The starting design is a helical minibinder of 93 residues, modelled against a Sel1 repeat protein from Dialister.

Target sequence: MGIRFYQGACRNDAKALAFFREADRLGHMKAGRWIGLLYANGKGVPRDFKKAASWYKKSADKGDITATWLLGELYEKGEGLSQSYEKTFSLYQRAAERTDIIGAPAMTRLGRLYEKGLGCPKDTAKAEELYQKAAEAGYEEAKADLARLHG

Starting binder sequence: STEGMTPLELMDRLFRAMTSPDSHSEEATEIKQESLSAIAAFLDEQDDPELERLFLRAFKAALAVSDTPPDDPEYARRYARYERLLAEFNAAA

In silico complex, binder last:
Amino acid sequence: MGIRFYQGACRNDAKALAFFREADRLGHMKAGRWIGLLYANGKGVPRDFKKAASWYKKSADKGDITATWLLGELYEKGEGLSQSYEKTFSLYQRAAERTDIIGAPAMTRLGRLYEKGLGCPKDTAKAEELYQKAAEAGYEEAKADLARLHG
Amino acid sequence: STEGMTPLELMDRLFRAMTSPDSHSEEATEIKQESLSAIAAFLDEQDDPELERLFLRAFKAALAVSDTPPDDPEYARRYARYERLLAEFNAAA
């Protein structure tokens, strides 16, 4: 049996999805988030924000920090869900309880809500604090936001 | 692109995307989907249940590593298990 694998454009997206679904069924937290991302980005499946939201929520309920703020983004943009800054704020706040690099995208996004007063009273000092914490965790996007705020 | 990659190279590509700090990015998501789709096509073409079982074991071990913070005491053990199972899959492929 040769080990050579020349598929050219050959793909099996349905079977790939089935492998991710199997991993989710067995309790692997990230699998559900990854399935959600496939639907949100239309990778191997037609784009479907309602399905993305459902999969993100499943993973977020299991404690997946990234799925929690990804669900928040869908609420922020009204993609597959009715737009809601209140729900966005709550989800980013939950995810931002994690203060390392995993939580840094959420801290940054929460900071942007405070800066604009979206879903919360405007609080530029709190925004700066969140950007600083995310930047200290190594999150480059937060460094840009902090620099802009100080501008 | 997955063109011309061996199953070992595809698994390594998939694993790196799964364990990347930017695993949620559109780029990492595409890499994971493309790599797994190519592996799935390879497995379907081989039509060998034992080879698929070996892949699933290696894939599940990769998931366990991706779910483990690098500073977790279990990280090294889970990584070693992934490497062993990957080697078993590669030897059979």

The binder's second helix lies across the target, reaching from Lys43 and Trp34 to Asp13 and Lys15. Its third helix covers the target's Phe19 and runs toward Lys30, while its first touches Phe5 and Trp34. All structures and effects described here are computed, not measured. Each variant is made from the best design so far, called the parent, and compared with it.

## Variant 1: position 56

The takeaway for leucine 56 to methionine is that predicted binding deteriorates sharply. In the parent's third helix, Leu56 rests against the target's Phe19, whereas the variant has no reliable placement on the target. Methionine is also hydrophobic, but its flexible, unbranched chain may brace the ring less well.

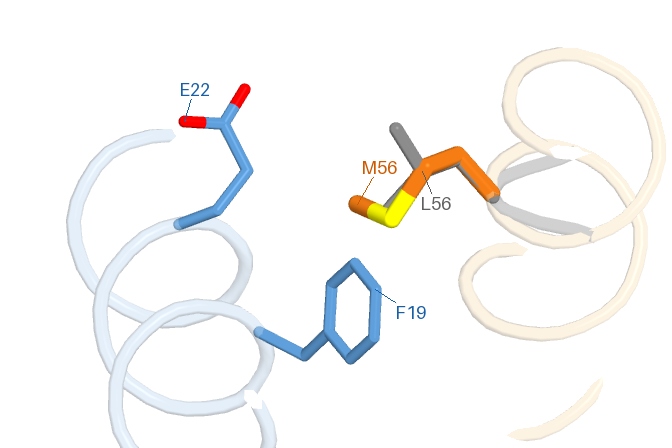
Leucine 56 to methionine, overlaid on the parent's pose near target Phe19 and Glu22, with the old side chain gray, the new one orange and target residues blue. These views use one predicted model apiece and draw its polar contacts as dashes; the text follows the consensus of the predictions, so the two can differ.

## Variant 2: positions 45, 55 and 66

Predicted affinity after glutamate 45 to arginine, phenylalanine 55 to leucine and serine 66 to threonine stands far below the parent's. Binder Glu45 has no consistent partner, but Phe55 leans on the target's Phe19 and Ser66 makes a backbone hydrogen bond to its Lys30. The variant's pose is uncertain. Losing an aromatic ring or branching a helical residue could each hurt, and the substitutions cannot be separated.

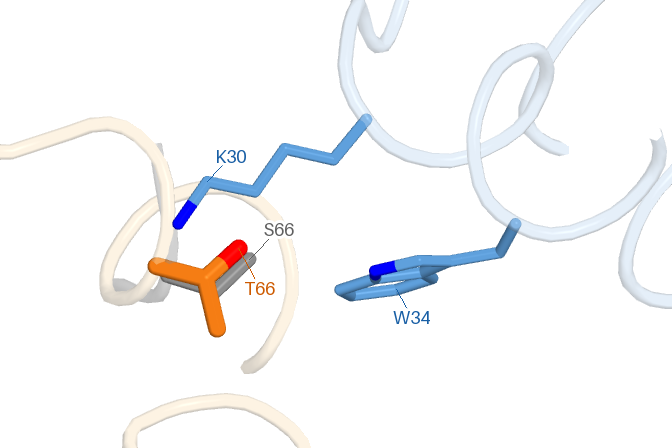
Serine 66 to threonine, overlaid on the parent's pose beside target Lys30 and Trp34.

## Variant 3: position 52

Were the binder to take on glutamate 52 to phenylalanine, the expected result would be a large loss of binding. Glu52, in the third helix, forms a salt bridge with the target's Lys15. Phenylalanine cannot pair with that charge, which may be why no dependable complex emerges.

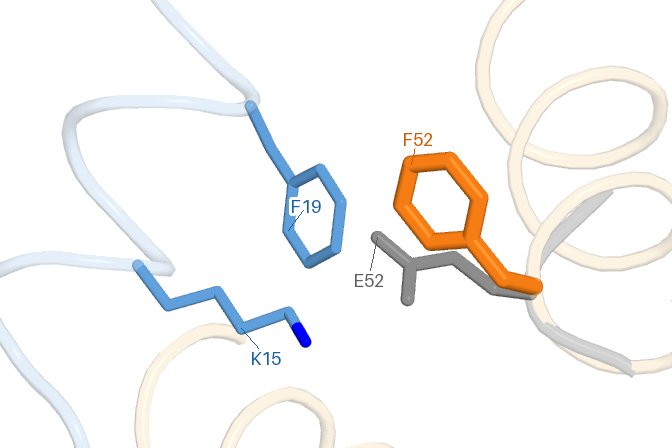
Glutamate 52 to phenylalanine, overlaid on the parent's pose near target Lys15 and Phe19.

## Variant 4: positions 3, 43 and 52

Owing to glutamate 3 to aspartate, leucine 43 to phenylalanine and glutamate 52 to aspartate, the modelled complex weakens greatly. Binder Glu3 only grazes the target's Gly8, while Leu43 contacts its Phe19 and Glu52 pairs with its Lys15. Aspartate keeps the charge but shortens the reach, and phenylalanine adds bulk. Either might account for the lack of a clear pose.

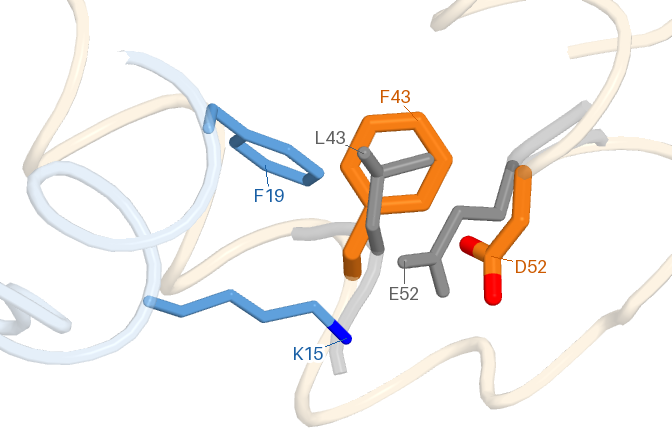
Leucine 43 to phenylalanine and glutamate 52 to aspartate, overlaid on the parent's pose by target Lys15 and Phe19.

## Variant 5: positions 6, 37 and 40

Grafting threonine 6 to phenylalanine, serine 37 to glutamine and alanine 40 to valine onto the parent greatly loosens its predicted grip. Binder Thr6 just brushes the target's Phe5. In the second helix, Ser37 hydrogen bonds to the target's Asn12 and Asp13, and Ala40 sits against its Lys15. Larger side chains may not fit where the helices approach so closely, though the variant yields no trustworthy pose to check.

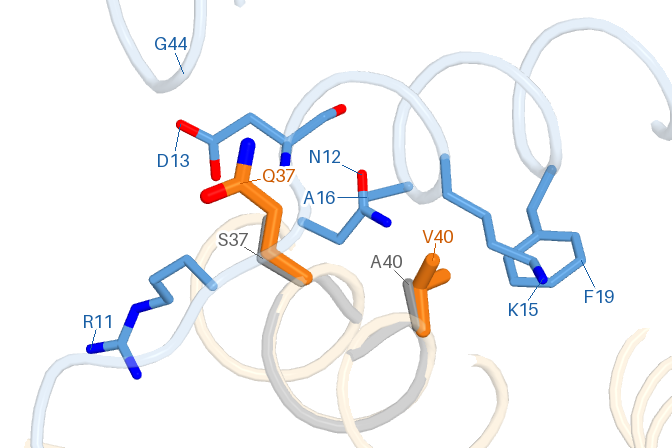
Serine 37 to glutamine and alanine 40 to valine, overlaid on the parent's pose near target Arg11, Asn12, Asp13 and Lys15.

## Variant 6: position 36

With leucine 36 to isoleucine, the predicted complex seems far more loosely bound. Leu36 projects from the second helix into a hydrophobic patch formed by the target's Ala16, Phe19 and Phe20. Isoleucine is the same size but branches nearer the backbone, so the loss of a definite pose suggests that shape matters here.

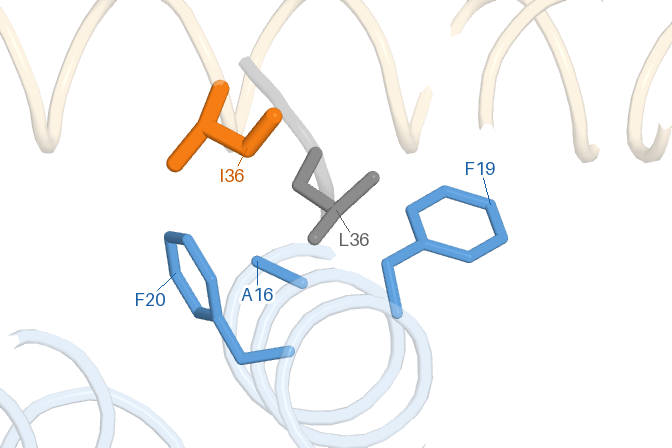
Leucine 36 to isoleucine beside target Ala16, Phe19 and Phe20.

## Variant 7: positions 33, 36 and 41

For glutamine 33 to glutamate, leucine 36 to isoleucine and alanine 41 to glutamine, the takeaway is a steep fall in predicted binding. Binder Gln33 hydrogen bonds to the target's Asp13, which glutamate could repel, and Ala41 lies against its Cys10 and Arg11. Yet isoleucine 36 alone already makes the pose unreliable, so the same result here says little about the other substitutions.

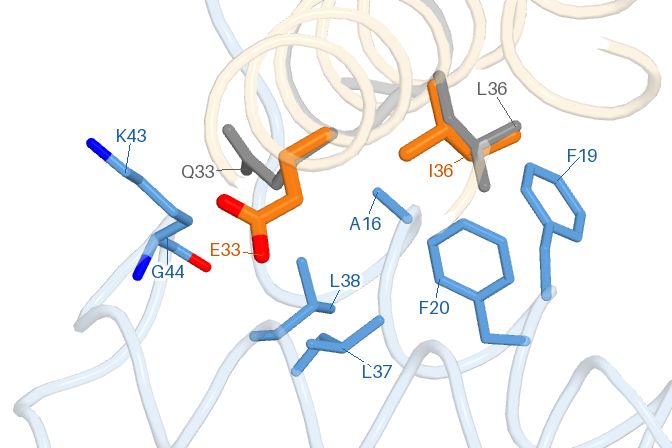
Glutamine 33 to glutamate and leucine 36 to isoleucine, overlaid on the parent's pose near target Phe19, Phe20, Leu38 and Lys43.

## Variant 8: position 90

Computed affinity after asparagine 90 to isoleucine stands far below the parent's. Asn90 lies in the binder's fourth helix and has no regular contact with the target, so contacts do not explain why the pose becomes uncertain. The starting complex may simply be easy to upset, a reason to treat the preceding chemical explanations cautiously.

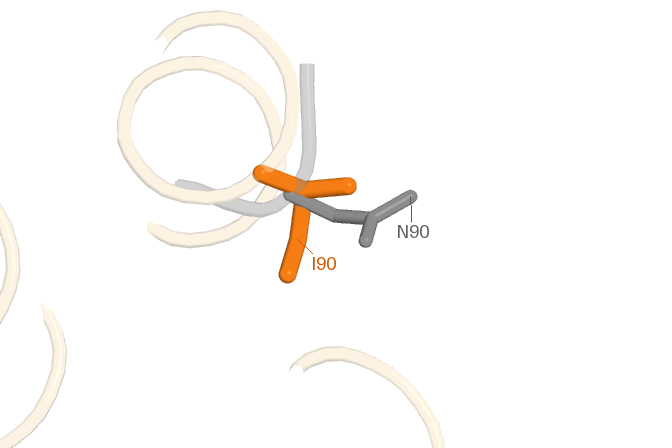
Asparagine 90 to isoleucine, with no target residue close enough to draw.

## Variant 9: positions 18, 60 and 67

Were the binder to take on methionine 18 to alanine, lysine 60 to arginine and aspartate 67 to tyrosine, a large loss of binding would be expected. Binder Met18 covers the target's Trp34, Lys60 rests on its Leu26, and Asp67 skims its loop around Met29. The variant finds no convincing placement. Uncovering the tryptophan or crowding the loop could be responsible.

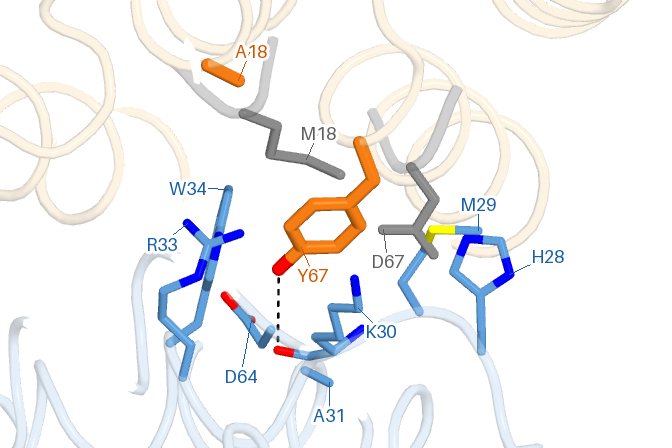
Aspartate 67 to tyrosine and methionine 18 to alanine near target His28, Met29, Lys30 and Trp34.

## Variant 10: position 25

Owing to serine 25 to proline, the modelled complex strengthens. Ser25, at the start of the second helix, has no lasting target contact, whereas Pro25 nestles against the target's Leu37, Thr66, Trp69 and Leu70. Proline suits a helix's first turn, and its nonpolar ring probably complements this largely hydrophobic patch.

The pose shifts as well. Binder His24 leaves the target's Thr66 and Trp69, and Ser23 trades a hydrogen bond to Trp34 for contact with Ile101 and Tyr139. This variant becomes the parent.

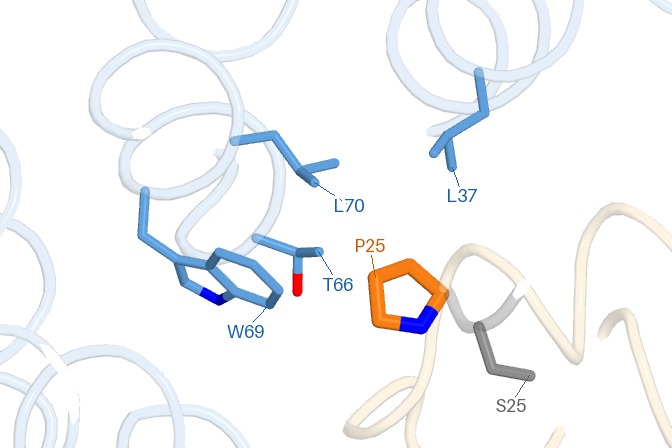
Serine 25 to proline against target Leu37, Thr66, Trp69 and Leu70.

## Variant 11: positions 25, 40 and 63

Grafting proline 25 to arginine, alanine 40 to valine and leucine 63 to phenylalanine onto the parent severely loosens its predicted grip, leaving the pose unresolved. Arginine brings charge to the patch that Pro25 fills. Valine adds bulk beside the target's Asn12 and Lys15, and phenylalanine puts a rigid ring where Leu63 meets its Ala23, His28 and Trp34. Any of these could contribute.

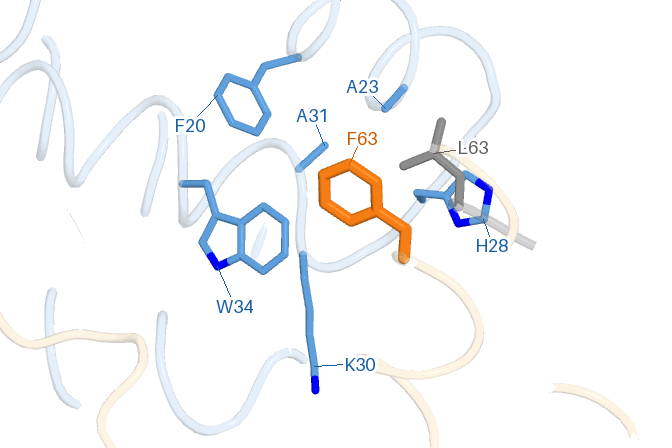
Leucine 63 to phenylalanine near target Phe20, Ala23, His28 and Trp34.

## Variant 12: positions 25, 26 and 41

With proline 25 to isoleucine, glutamate 26 to aspartate and alanine 41 to proline, the predicted complex seems much more loosely bound, and its geometry is unclear. Isoleucine keeps position 25 nonpolar but changes its shape, and aspartate retains a negative charge near the target's Glu73. Binder Ala41, now touching the target's Phe5, lies well into the second helix, where proline would be expected to disrupt backbone hydrogen bonds. None is tested alone.

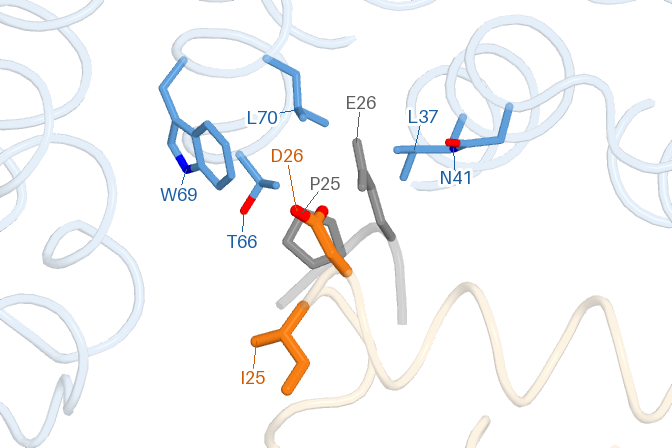
Proline 25 to isoleucine and glutamate 26 to aspartate, overlaid on the parent's pose near target Leu37, Asn41 and Trp69.

## Variant 13: positions 21, 33 and 60

The takeaway for proline 21 to lysine, glutamine 33 to phenylalanine and lysine 60 to leucine is that predicted binding improves. Binder Phe33 gives up glutamine's hydrogen bonds to the target's Asp13 but spreads across Asp13, Ala16, Phe20, Leu38, Lys43 and Gly44, a site that seems to have room for a broad nonpolar ring.

In the binder's loop, Lys21 keeps proline's contact with the target's Ile101, reaches Ile102 and forms a salt bridge with Asp100, although the like-charged Arg98 is close. Binder Leu60 maintains the contact with the target's Leu26 without lysine's charge. The pose shifts, and the credit cannot be divided. All three substitutions pass into the new parent.

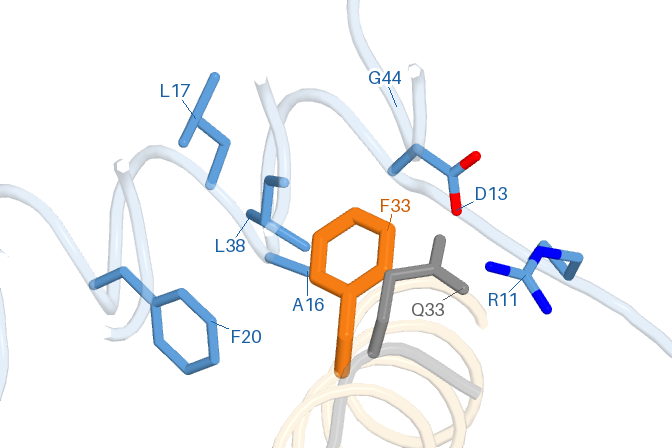
Glutamine 33 to phenylalanine among target Asp13, Ala16, Phe20, Leu38 and Gly44.

## Variant 14: positions 29, 32 and 63

Predicted affinity after threonine 29 to valine, lysine 32 to alanine and leucine 63 to methionine stands above the parent's. Binder Val29 keeps threonine's contacts with the target's Trp34 and Leu37 and adds Leu38, while Ala32 still touches Trp34. Removing a hydroxyl and a charge plausibly suits this hydrophobic surface. Binder Met63 leaves Trp34, stays on Ala23 and His28, and extends to Phe20, Lys30 and Ala31.

Meanwhile, binder Lys21 loses its salt bridge, and Asp22 gains one with the target's Lys30 along with a backbone hydrogen bond to Thr66. The substitutions are carried forward together, their individual contributions unknown.

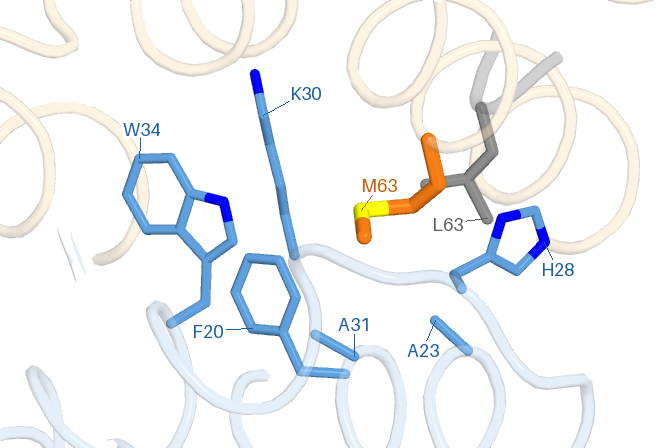
Leucine 63 to methionine among target Phe20, Ala23, His28, Lys30, Ala31 and Trp34.

## Variant 15: position 59

Were the binder to take on phenylalanine 59 to leucine, the predicted result would be a large loss of binding. Phe59, in the third helix, presses against the target's Phe19 and Phe20, but leucine only grazes Phe19. The pose shifts, and binder Asp22 loses its salt bridges to the target's Lys30 and Arg33. The larger ring probably holds the binder in register.

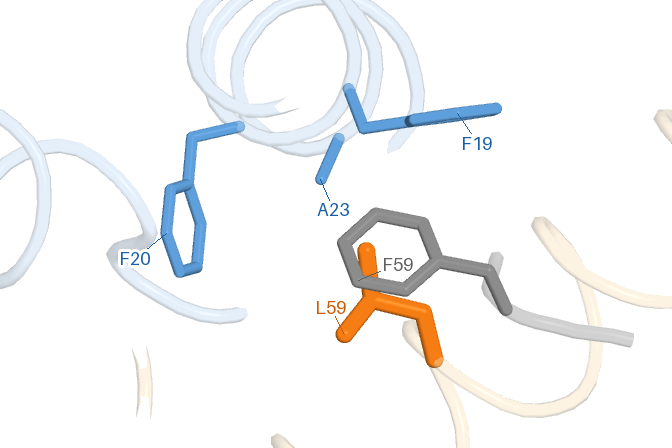
Phenylalanine 59 to leucine near target Phe19, Phe20 and Ala23.

## Variant 16: position 30

After glutamate 30 to serine, the modelled complex stays about as strong as before. Glu30, in the second helix, forms a salt bridge with the target's Lys43, which serine scarcely reaches. Binder Glu52 gains a salt bridge with the target's Lys15 and may compensate, or the original pair may contribute little. The parent is retained.

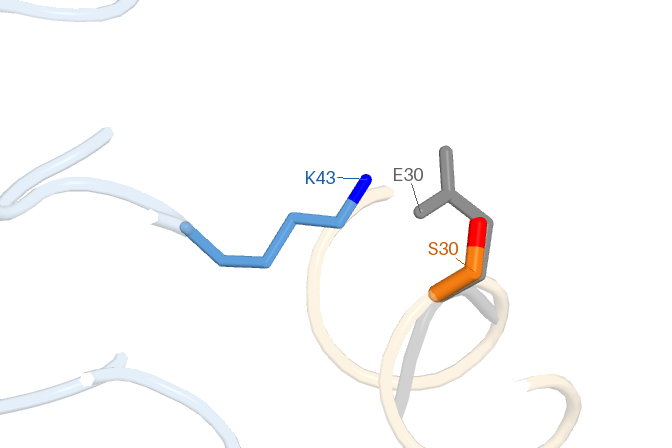
Glutamate 30 to serine beside target Lys43.

## What this target wants

The best design is variant 14, which has a confidently modelled interface and far stronger predicted binding than the start. It carries Lys21, Pro25, Val29, Ala32, Phe33, Leu60 and Met63.

Final binder sequence: STEGMTPLELMDRLFRAMTSKDSHPEEAVEIAFESLSAIAAFLDEQDDPELERLFLRAFLAAMAVSDTPPDDPEYARRYARYERLLAEFNAAA

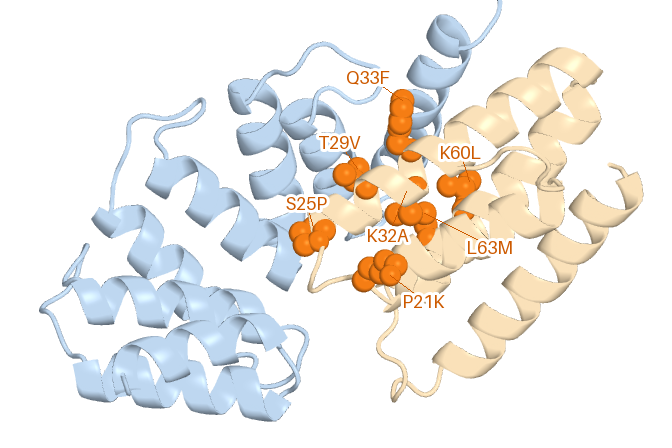
The final complex, with the target pale blue, the binder pale orange and side chains that differ from the start as orange spheres.

The predictions favor well-fitted nonpolar side chains on the binder's second and third helices. The clearest evidence supports proline at 25, against the target's Leu37 and Trp69, and phenylalanine at 59, against its Phe19 and Phe20. Leucine at 36 and 56 also appears preferred around Phe19, though those tests used the easily upset starting design. Supported only in combination are valine at 29 and alanine at 32 over the target's Trp34, phenylalanine at 33 by its Leu38, leucine at 60 by its Leu26, and methionine at 63 by its Ala23.

Around this core, the final model pairs binder Asp22 with the target's Lys30 and Arg33 and keeps small residues at 37, 40 and 41, while the salt bridge from position 30 appears dispensable. The predictions argue against shrinking Phe59, replacing Glu52 with an aromatic residue, or assuming that similar hydrophobic side chains are interchangeable. More tentatively, they discourage added bulk at 37 and 40 and proline deep within the second helix.